The target was a putative enzyme from Pseudomonadota, related to lactoylglutathione lyase. Its site was formed mainly by two helical stretches and the loops beside them, a surface where small nonpolar side chains sat among several arginines. The binder was a 120-residue nanobody, with three binding loops (CDR1, CDR2 and CDR3) on a supporting framework.

Target sequence: MQIEKFGIILNTEQYAACVSFYRDALQLEVLFEKDTEEERLTCFDLGGVYLMVEPGGRASASGKPPADCPSKLRFNVADVEAAVAELARRGVRAELRRRPWGITAEFHDPDGNRCALREVAGFGA

Starting nanobody: QVQLVESGGGMVQPGGSLRLSCAASGFTLYDSTMSWVRRAPGKGPEWVSTIVAGETYTDYADSVKGRFTISRDNAKNTLYLQMNSLKPEDTALYYCAKLEYTPRGLEEYWGQGTQVTVSS

The predicted pose of the binder on its target:
């Protein structure tokens, strides 16, 4: 099998809120979108990986534990503290974590799906 | 009910100072990320400064760094913007804002704005 493209399909109960979150707060580029009677989706570019947001699933207002959301979207950035402040001004509260191996920040999308930031320095070391 | 009321605007000469206030009600200011946003004549909104919820971390637009200071008084539930070394390009209607993503989407709360005019 030759994998030509890779992506993640994210089913969200809070579709409009999640699209706004990924487009406007995280500033991901939209590759394409569909809004017909039969399908509604928005596909984002993650630098050669796609994130396709579609209606479905079940949201949790208090956030989903790993048992309900075993995957986590992690965005590696140069400066986690600066990114946390940038997200905060756009309405996203991220909790900074200082780890022996690096700095991360934890947050959720409007469905309660797990997201994080990590500094790119030292990744893989 | 969330309410934000700005005050402290006015006319001032270049190089002058003003302190804007934003009285908050219906929520605890300390628990919210708060921003100042300005709208100059004929222009869209421009982010000025943010103070992060539960933290002392502050950030500023490049155009105001070193001249403006955001702060809050949690006992009075009031947000401040101290503006020093004012320039004509600082002339704008200044708003305090509370933005928060919830399960229902982005919730935006804005005050009415307070006018700042910097001219000779």
């Amino acid at each position: 099998m030759q994998i030509e493209k890779f992506g993640i399909i994210l089913n969200t109960e809070q579709y409009a809120a999640c699209v706004s979150f990924y487009r406007d707060a995280l500033q991901l580029e939209v590759l394409f979108e569909k809004d017909t009677e039969e399908e509604r989706l928005t596909c984002f570019d993650l630098g050669g990986v796609y994130l396709m947001v579609e209606p479905g699933g079940r949201a949790s207002a208090s956030g989903k534990p790993p048992a309900d959301c075993p995957s986590k979207l992690r965005f590696n950035v140069a400066d986690v503290e600066a990114a946390v402040a940038e997200l905060a001004r756009r309405g996203v509260r991220a909790e900074l974590r200082r780890r022996p191996w690096g700095i991360t920040a934890e947050f959720h999308d409007p469905d309660g799906n797990r997201c994080a930031l990590r500094e790119v320095a030292g990744f893989g070391a | 009910q969330v309410q934000l009321v700005e005050s402290g605007g006015g006319m001032v000469q270049p190089g002058g100072s003003l302190r804007l206030s934003c009285a908050a009600s219906g929520f605890t200011l300390y628990d919210s990320t708060m921003s100042w946003v300005r709208r100059a004549p004929g222009k869209g909104p421009e982010w000025v400064s943010t103070i992060v919820a539960g933290e002392t971390y502050t950030d500023y637009a490049d155009s105001v760094k070193g001249r403006f200071t955001i702060s809050r008084d949690n006992a009075k539930n009031t947000l401040y913007l101290q503006m020093n070394s004012l320039k004509p390009e600082d002339t704008a209607l200044y708003y305090c804002a509370k933005l928060e993503y919830t399960p229902r989407g982005l919730e935006e709360y804005w005050g009415q704005g307070t006018q700042v005019t910097v001219s000779s």

Every structure and binding outcome described here was computed rather than measured.

At the start, the nanobody's T33, W47, T50, V52 and Y57 lay against the target helix carrying A85, A88 and R89. In CDR3, Y101 reached between the target segments around F21 and G91, and P103 rested on target A61. Each mutant was compared with the working design, meaning the best sequence so far.

## Mutant 1: S35T

With S35T, predicted binding came out weaker than for the starting design. Serine at this CDR1 position only grazed target R89, and threonine did the same, but the binder's V52 lost its packing against target A88. The extra methyl group may have nudged the neighboring structure. Serine stayed.

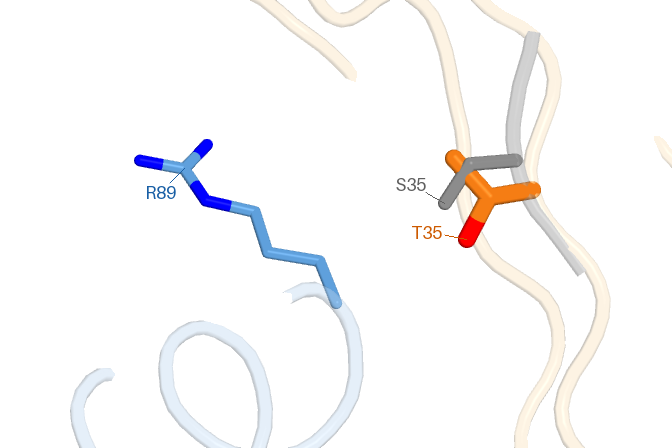
S35T beside target R89, with the old side chain in gray, the new one in orange and the target in blue. In every panel, a dashed line is a polar contact in that particular model; a bond that most other predictions lack is treated as absent in the text.

## Mutant 2: E100N

The model said that E100N weakened the interface. This CDR3 glutamate had made only glancing contact with target G91, and the mutant could not be placed reliably on the target. The contacts did not explain the loss, though a negative charge may have been useful near so many target arginines. Glutamate was retained.

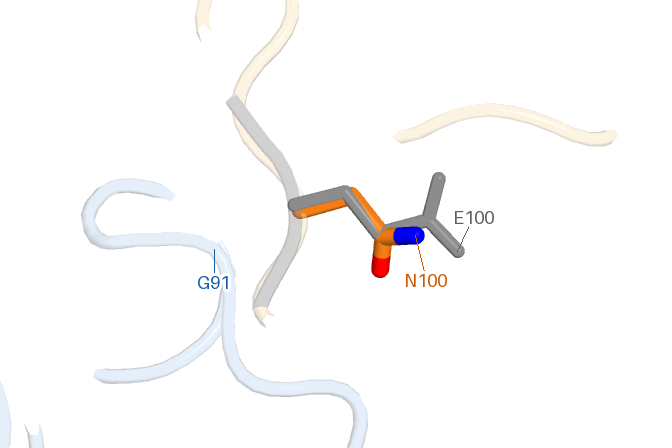
E100N shown with target G91.

## Mutant 3: Y101M

As for Y101M, the nanobody was predicted to bind far more loosely. The tyrosine had hydrogen-bonded to both the side chain and backbone of target S20, while packing against S20, F21, A25, R90, G91 and V92. Its own backbone also bonded to that of target G91.

The mutant gave no trustworthy bound structure and was dropped. Methionine is hydrophobic but has neither a ring nor a hydroxyl, so it probably could not reproduce that mix of packing and polar bonds.

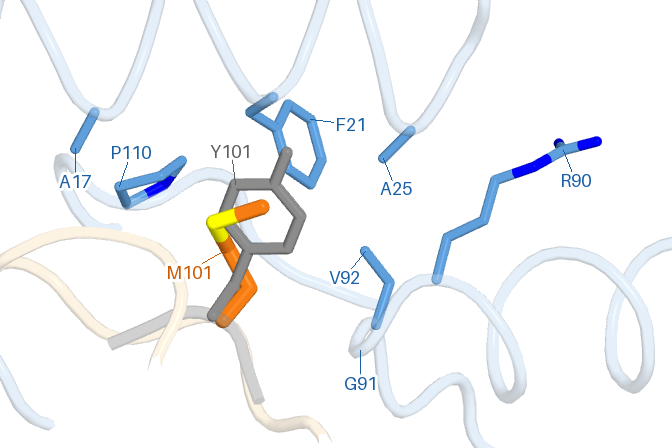
Y101M among target A17, F21, A25, R90, G91, V92 and P110.

## Mutant 4: Y101S

Per the model, Y101S probably lowered affinity a great deal. How this mutant sat on the target was uncertain. Serine keeps a hydroxyl but holds it close to the backbone, presumably too far from target S20 and with little bulk to offer F21 or V92. Tyrosine stayed.

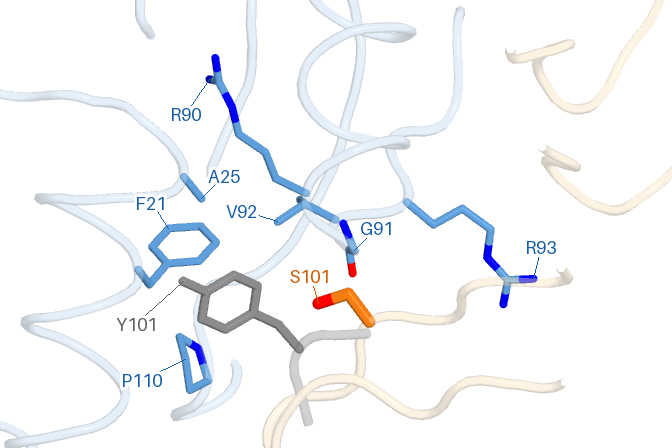
Y101S among target F21, A25, R90, G91, V92, R93 and P110.

## Mutant 5: D31T

The computed effect of D31T on binding was about neutral. Aspartate in CDR1 had brushed target R93, while threonine formed a hydrogen bond to it through the backbone. Such a bond needs no particular side chain, and it brought no clear gain here, so the substitution was not kept.

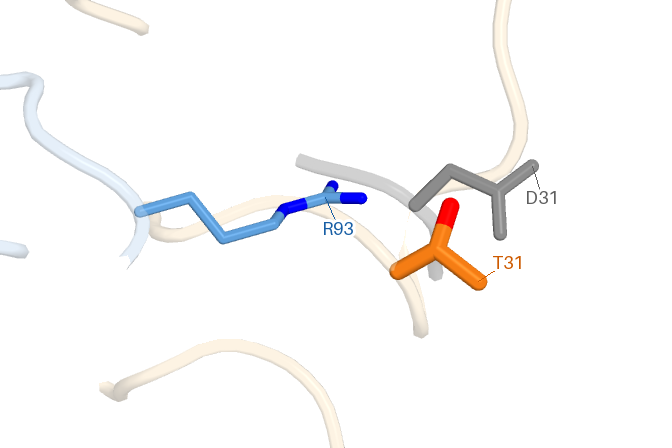
D31T next to target R93.

## Mutant 6: L106E

Set against the working design, the L106E mutant was predicted to bind far more weakly. This CDR3 leucine had touched target R90 only lightly. Glutamate might seem a natural partner for arginine, yet no dependable complex emerged. The small original contact did not account for so large a loss; perhaps leucine helped hold the loop in shape. It remained in place.

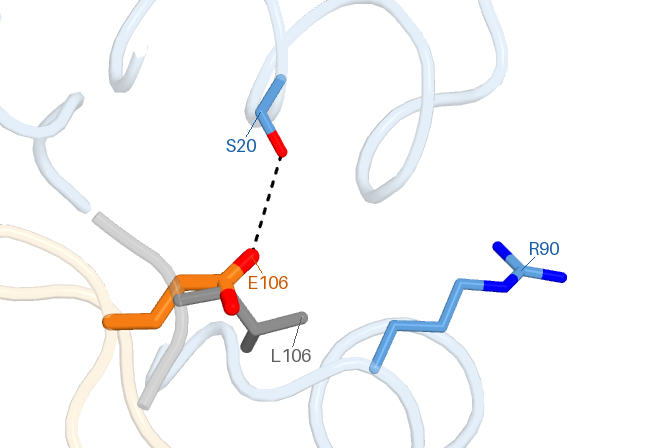
L106E with target S20 and R90.

## Mutant 7: R104E

With R104E, modelled binding came out about equal to that of the working design. Arginine in CDR3 had skimmed target A17, and glutamate skimmed Q14 and A17. Tolerance of a full charge reversal suggested a side chain at the edge of the interface. The working design kept arginine.

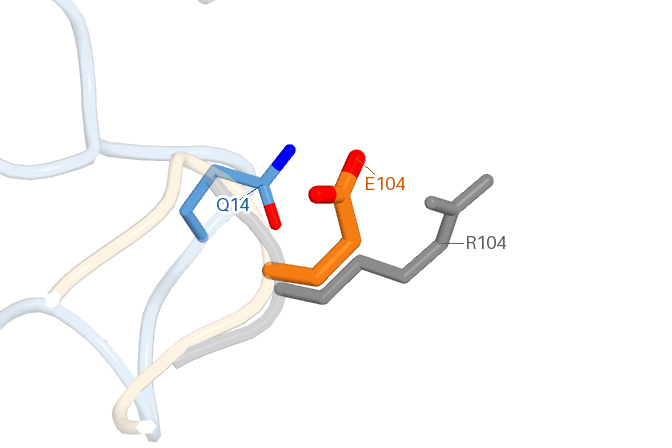
R104E near target Q14.

## Mutant 8: G105F

The model indicated that G105F greatly weakened the interface. This CDR3 glycine had been just within reach of target A17, and the mutant had no well-defined position on the target. There may have been no room for a ring, or the loop may have needed a backbone shape that glycine adopts most easily. The substitution was discarded.

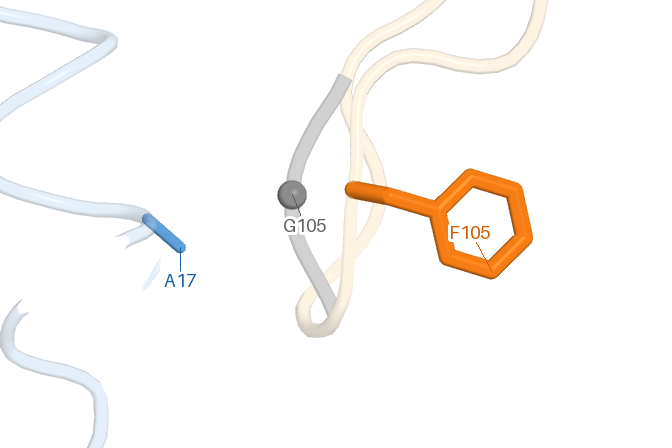
G105F beside target A17.

## Mutant 9: Y101L

In the case of Y101L, the prediction was for much looser binding. No reliable complex was available to compare with tyrosine's contacts. Leucine offers nonpolar bulk, but it is shorter, branched and unable to hydrogen-bond to target S20 through its side chain. Hydrophobicity alone appeared insufficient, and tyrosine was kept.

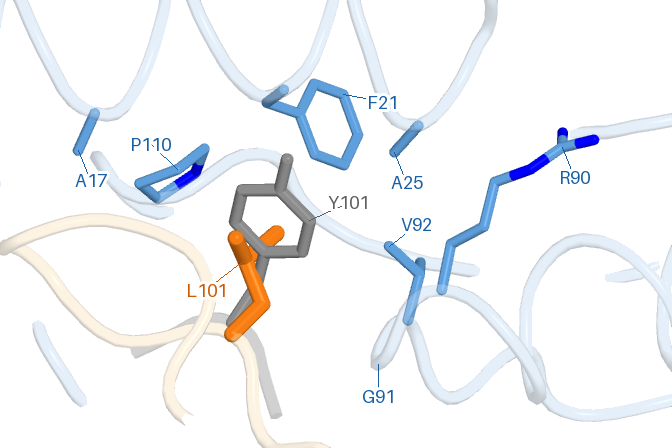
Y101L among target A17, F21, A25, R90, G91, V92 and P110.

## Mutant 10: S32N

According to the model, S32N probably boosted affinity. Serine in CDR1 had made no consistent contact with the target, whereas the longer asparagine hydrogen-bonded to target R93. An amide oxygen is a good acceptor for arginine's donor groups. The binder's E100 also gained a salt bridge with R93, so the benefit may have come from engaging that residue with both loops. S32N joined the working design.

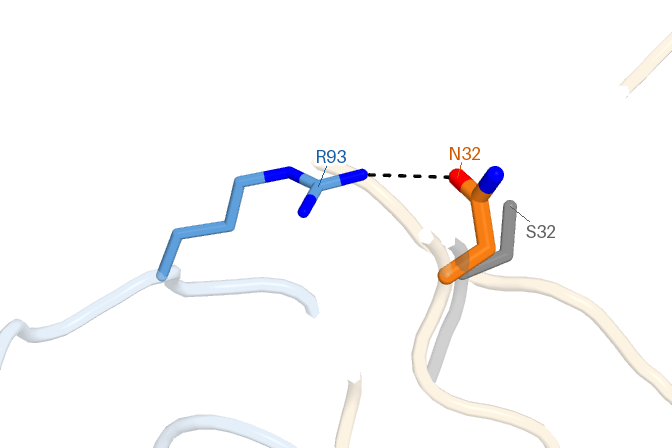
S32N next to target R93.

## Mutant 11: P103V

The predicted effect of P103V was essentially neutral. Proline in CDR3 had packed against target A61, and valine lay against both A61 and Q14. Either compact nonpolar side chain seemed adequate, and the working design continued with S32N alone.

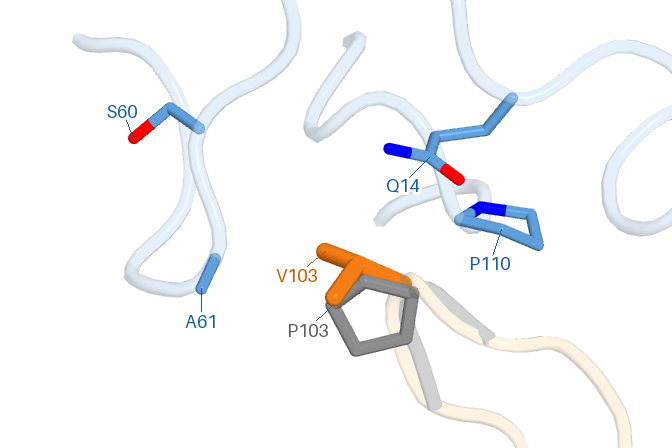
P103V with target Q14, S60, A61 and P110.

## Mutant 12: T33N

Compared with the working design, the T33N mutant was predicted to bind more tightly. Asparagine preserved this CDR1 position's packing on target A88 and added a hydrogen bond to the backbone of V92. In CDR2, T50 gained contact with target A88, E55 formed a salt bridge with target R98, and Y57 met target E81.

In exchange, the binder's V52 left target A88, and both N32 and E100 lost their bonds to target R93. The nanobody seemed to have settled differently, so the gain may have reflected the whole rearrangement as well as the new hydrogen bond. T33N was carried forward with S32N.

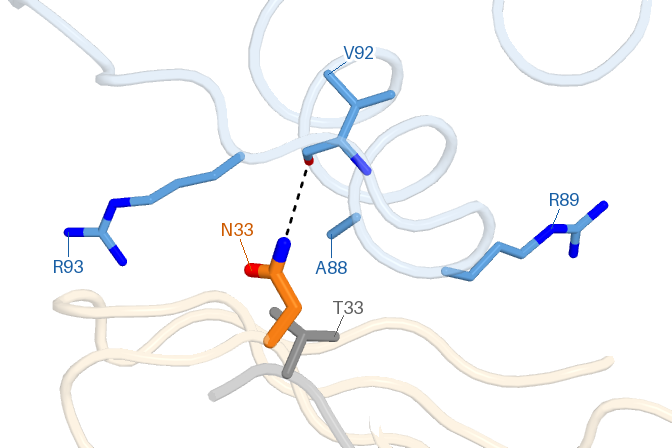
T33N among target A88, R89, V92 and R93.

## Mutant 13: G105D

With G105D, computed binding came out far weaker than for the working design. Aspartate grazed target A17 just as glycine had, and the binder's Y57 even gained packing on target A82, so the contacts left the drop unexplained. Since an aromatic and an acidic replacement both fared badly, a need for glycine's small size or backbone freedom seemed plausible. Glycine stayed.

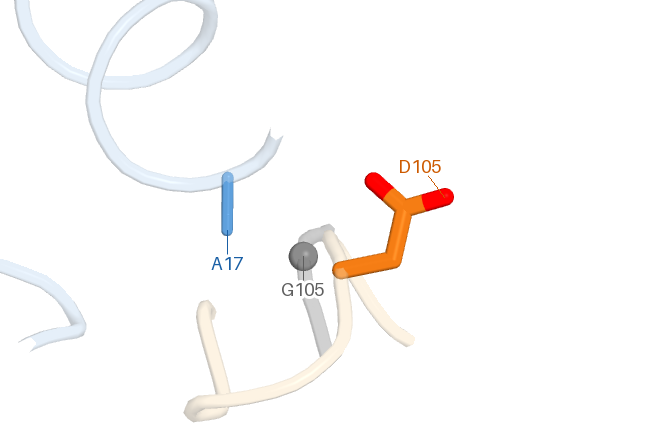
G105D beside target A17.

## Mutant 14: Y101Q

The model said that Y101Q sharply weakened the interface. Glutamine still packed on target F21, G91 and V92, kept the backbone bond to G91 and added a hydrogen bond to the backbone of R90. However, the hydrogen bonds to target S20 and the packing on S20 and A25 disappeared, and the binder's P103 lost contact with target Q14.

Together with the methionine, serine and leucine results, this suggested that the site needed a long, rigid side chain with a polar tip. Tyrosine was retained.

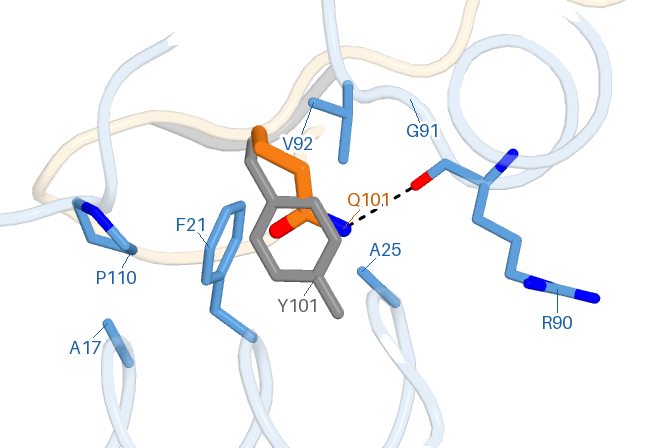
Y101Q among target A17, F21, A25, R90, G91, V92 and P110.

## Mutant 15: Y57L

As for Y57L, the nanobody was predicted to bind more tightly. In the working design, this CDR2 tyrosine had rested on target E81. Leucine kept that contact and also packed against V84 and A85. Its branched aliphatic shape probably fitted those small nonpolar residues on the helix better than a flat ring did. Y57L was kept.

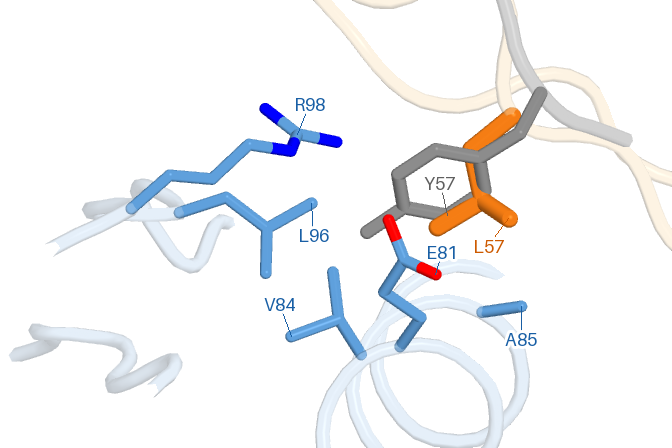
Y57L with target E81, V84, A85, L96 and R98.

## The resulting design

The best design overall was S32N+T33N+Y57L. Its predicted binding was far better than that of the start, and its interface was modelled with confidence.

Final sequence: QVQLVESGGGMVQPGGSLRLSCAASGFTLYDNNMSWVRRAPGKGPEWVSTIVAGETLTDYADSVKGRFTISRDNAKNTLYLQMNSLKPEDTALYYCAKLEYTPRGLEEYWGQGTQVTVSS

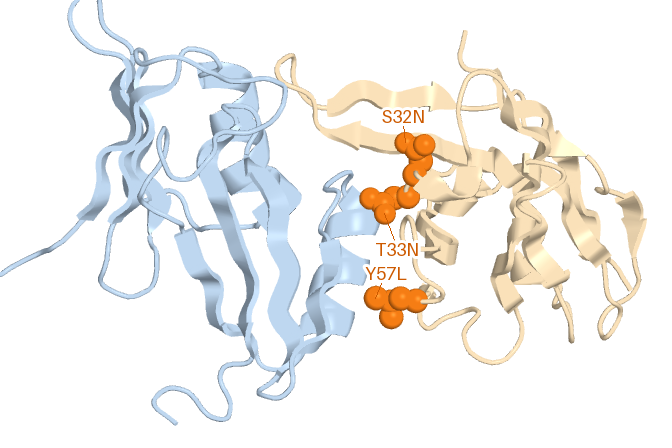
The whole final complex, with the target in pale blue, the binder in pale orange and the side chains changed by S32N+T33N+Y57L as orange spheres.

## What this target wanted

Above all, the predictions favored tyrosine at binder position 101, packing around target F21, A25 and V92 while hydrogen-bonding to S20. Along the target helix from E81 to R89, they favored leucine at 57, alongside packing from the binder's W47, T50 and V52, which were never varied. Asparagine was preferred at 33, where it reached the backbone of target V92, and at 32, although its bond to target R93 did not persist. The binder's E55 added a salt bridge to target R98.

Binder positions 31, 103 and 104 each tolerated the substitution tried. The predictions argued against S35T and E100N, and strongly against replacing Y101, putting a bulky or acidic side chain at G105, or exchanging L106 for glutamate. They favored keeping that glycine and leucine in CDR3 even though both scarcely met the target.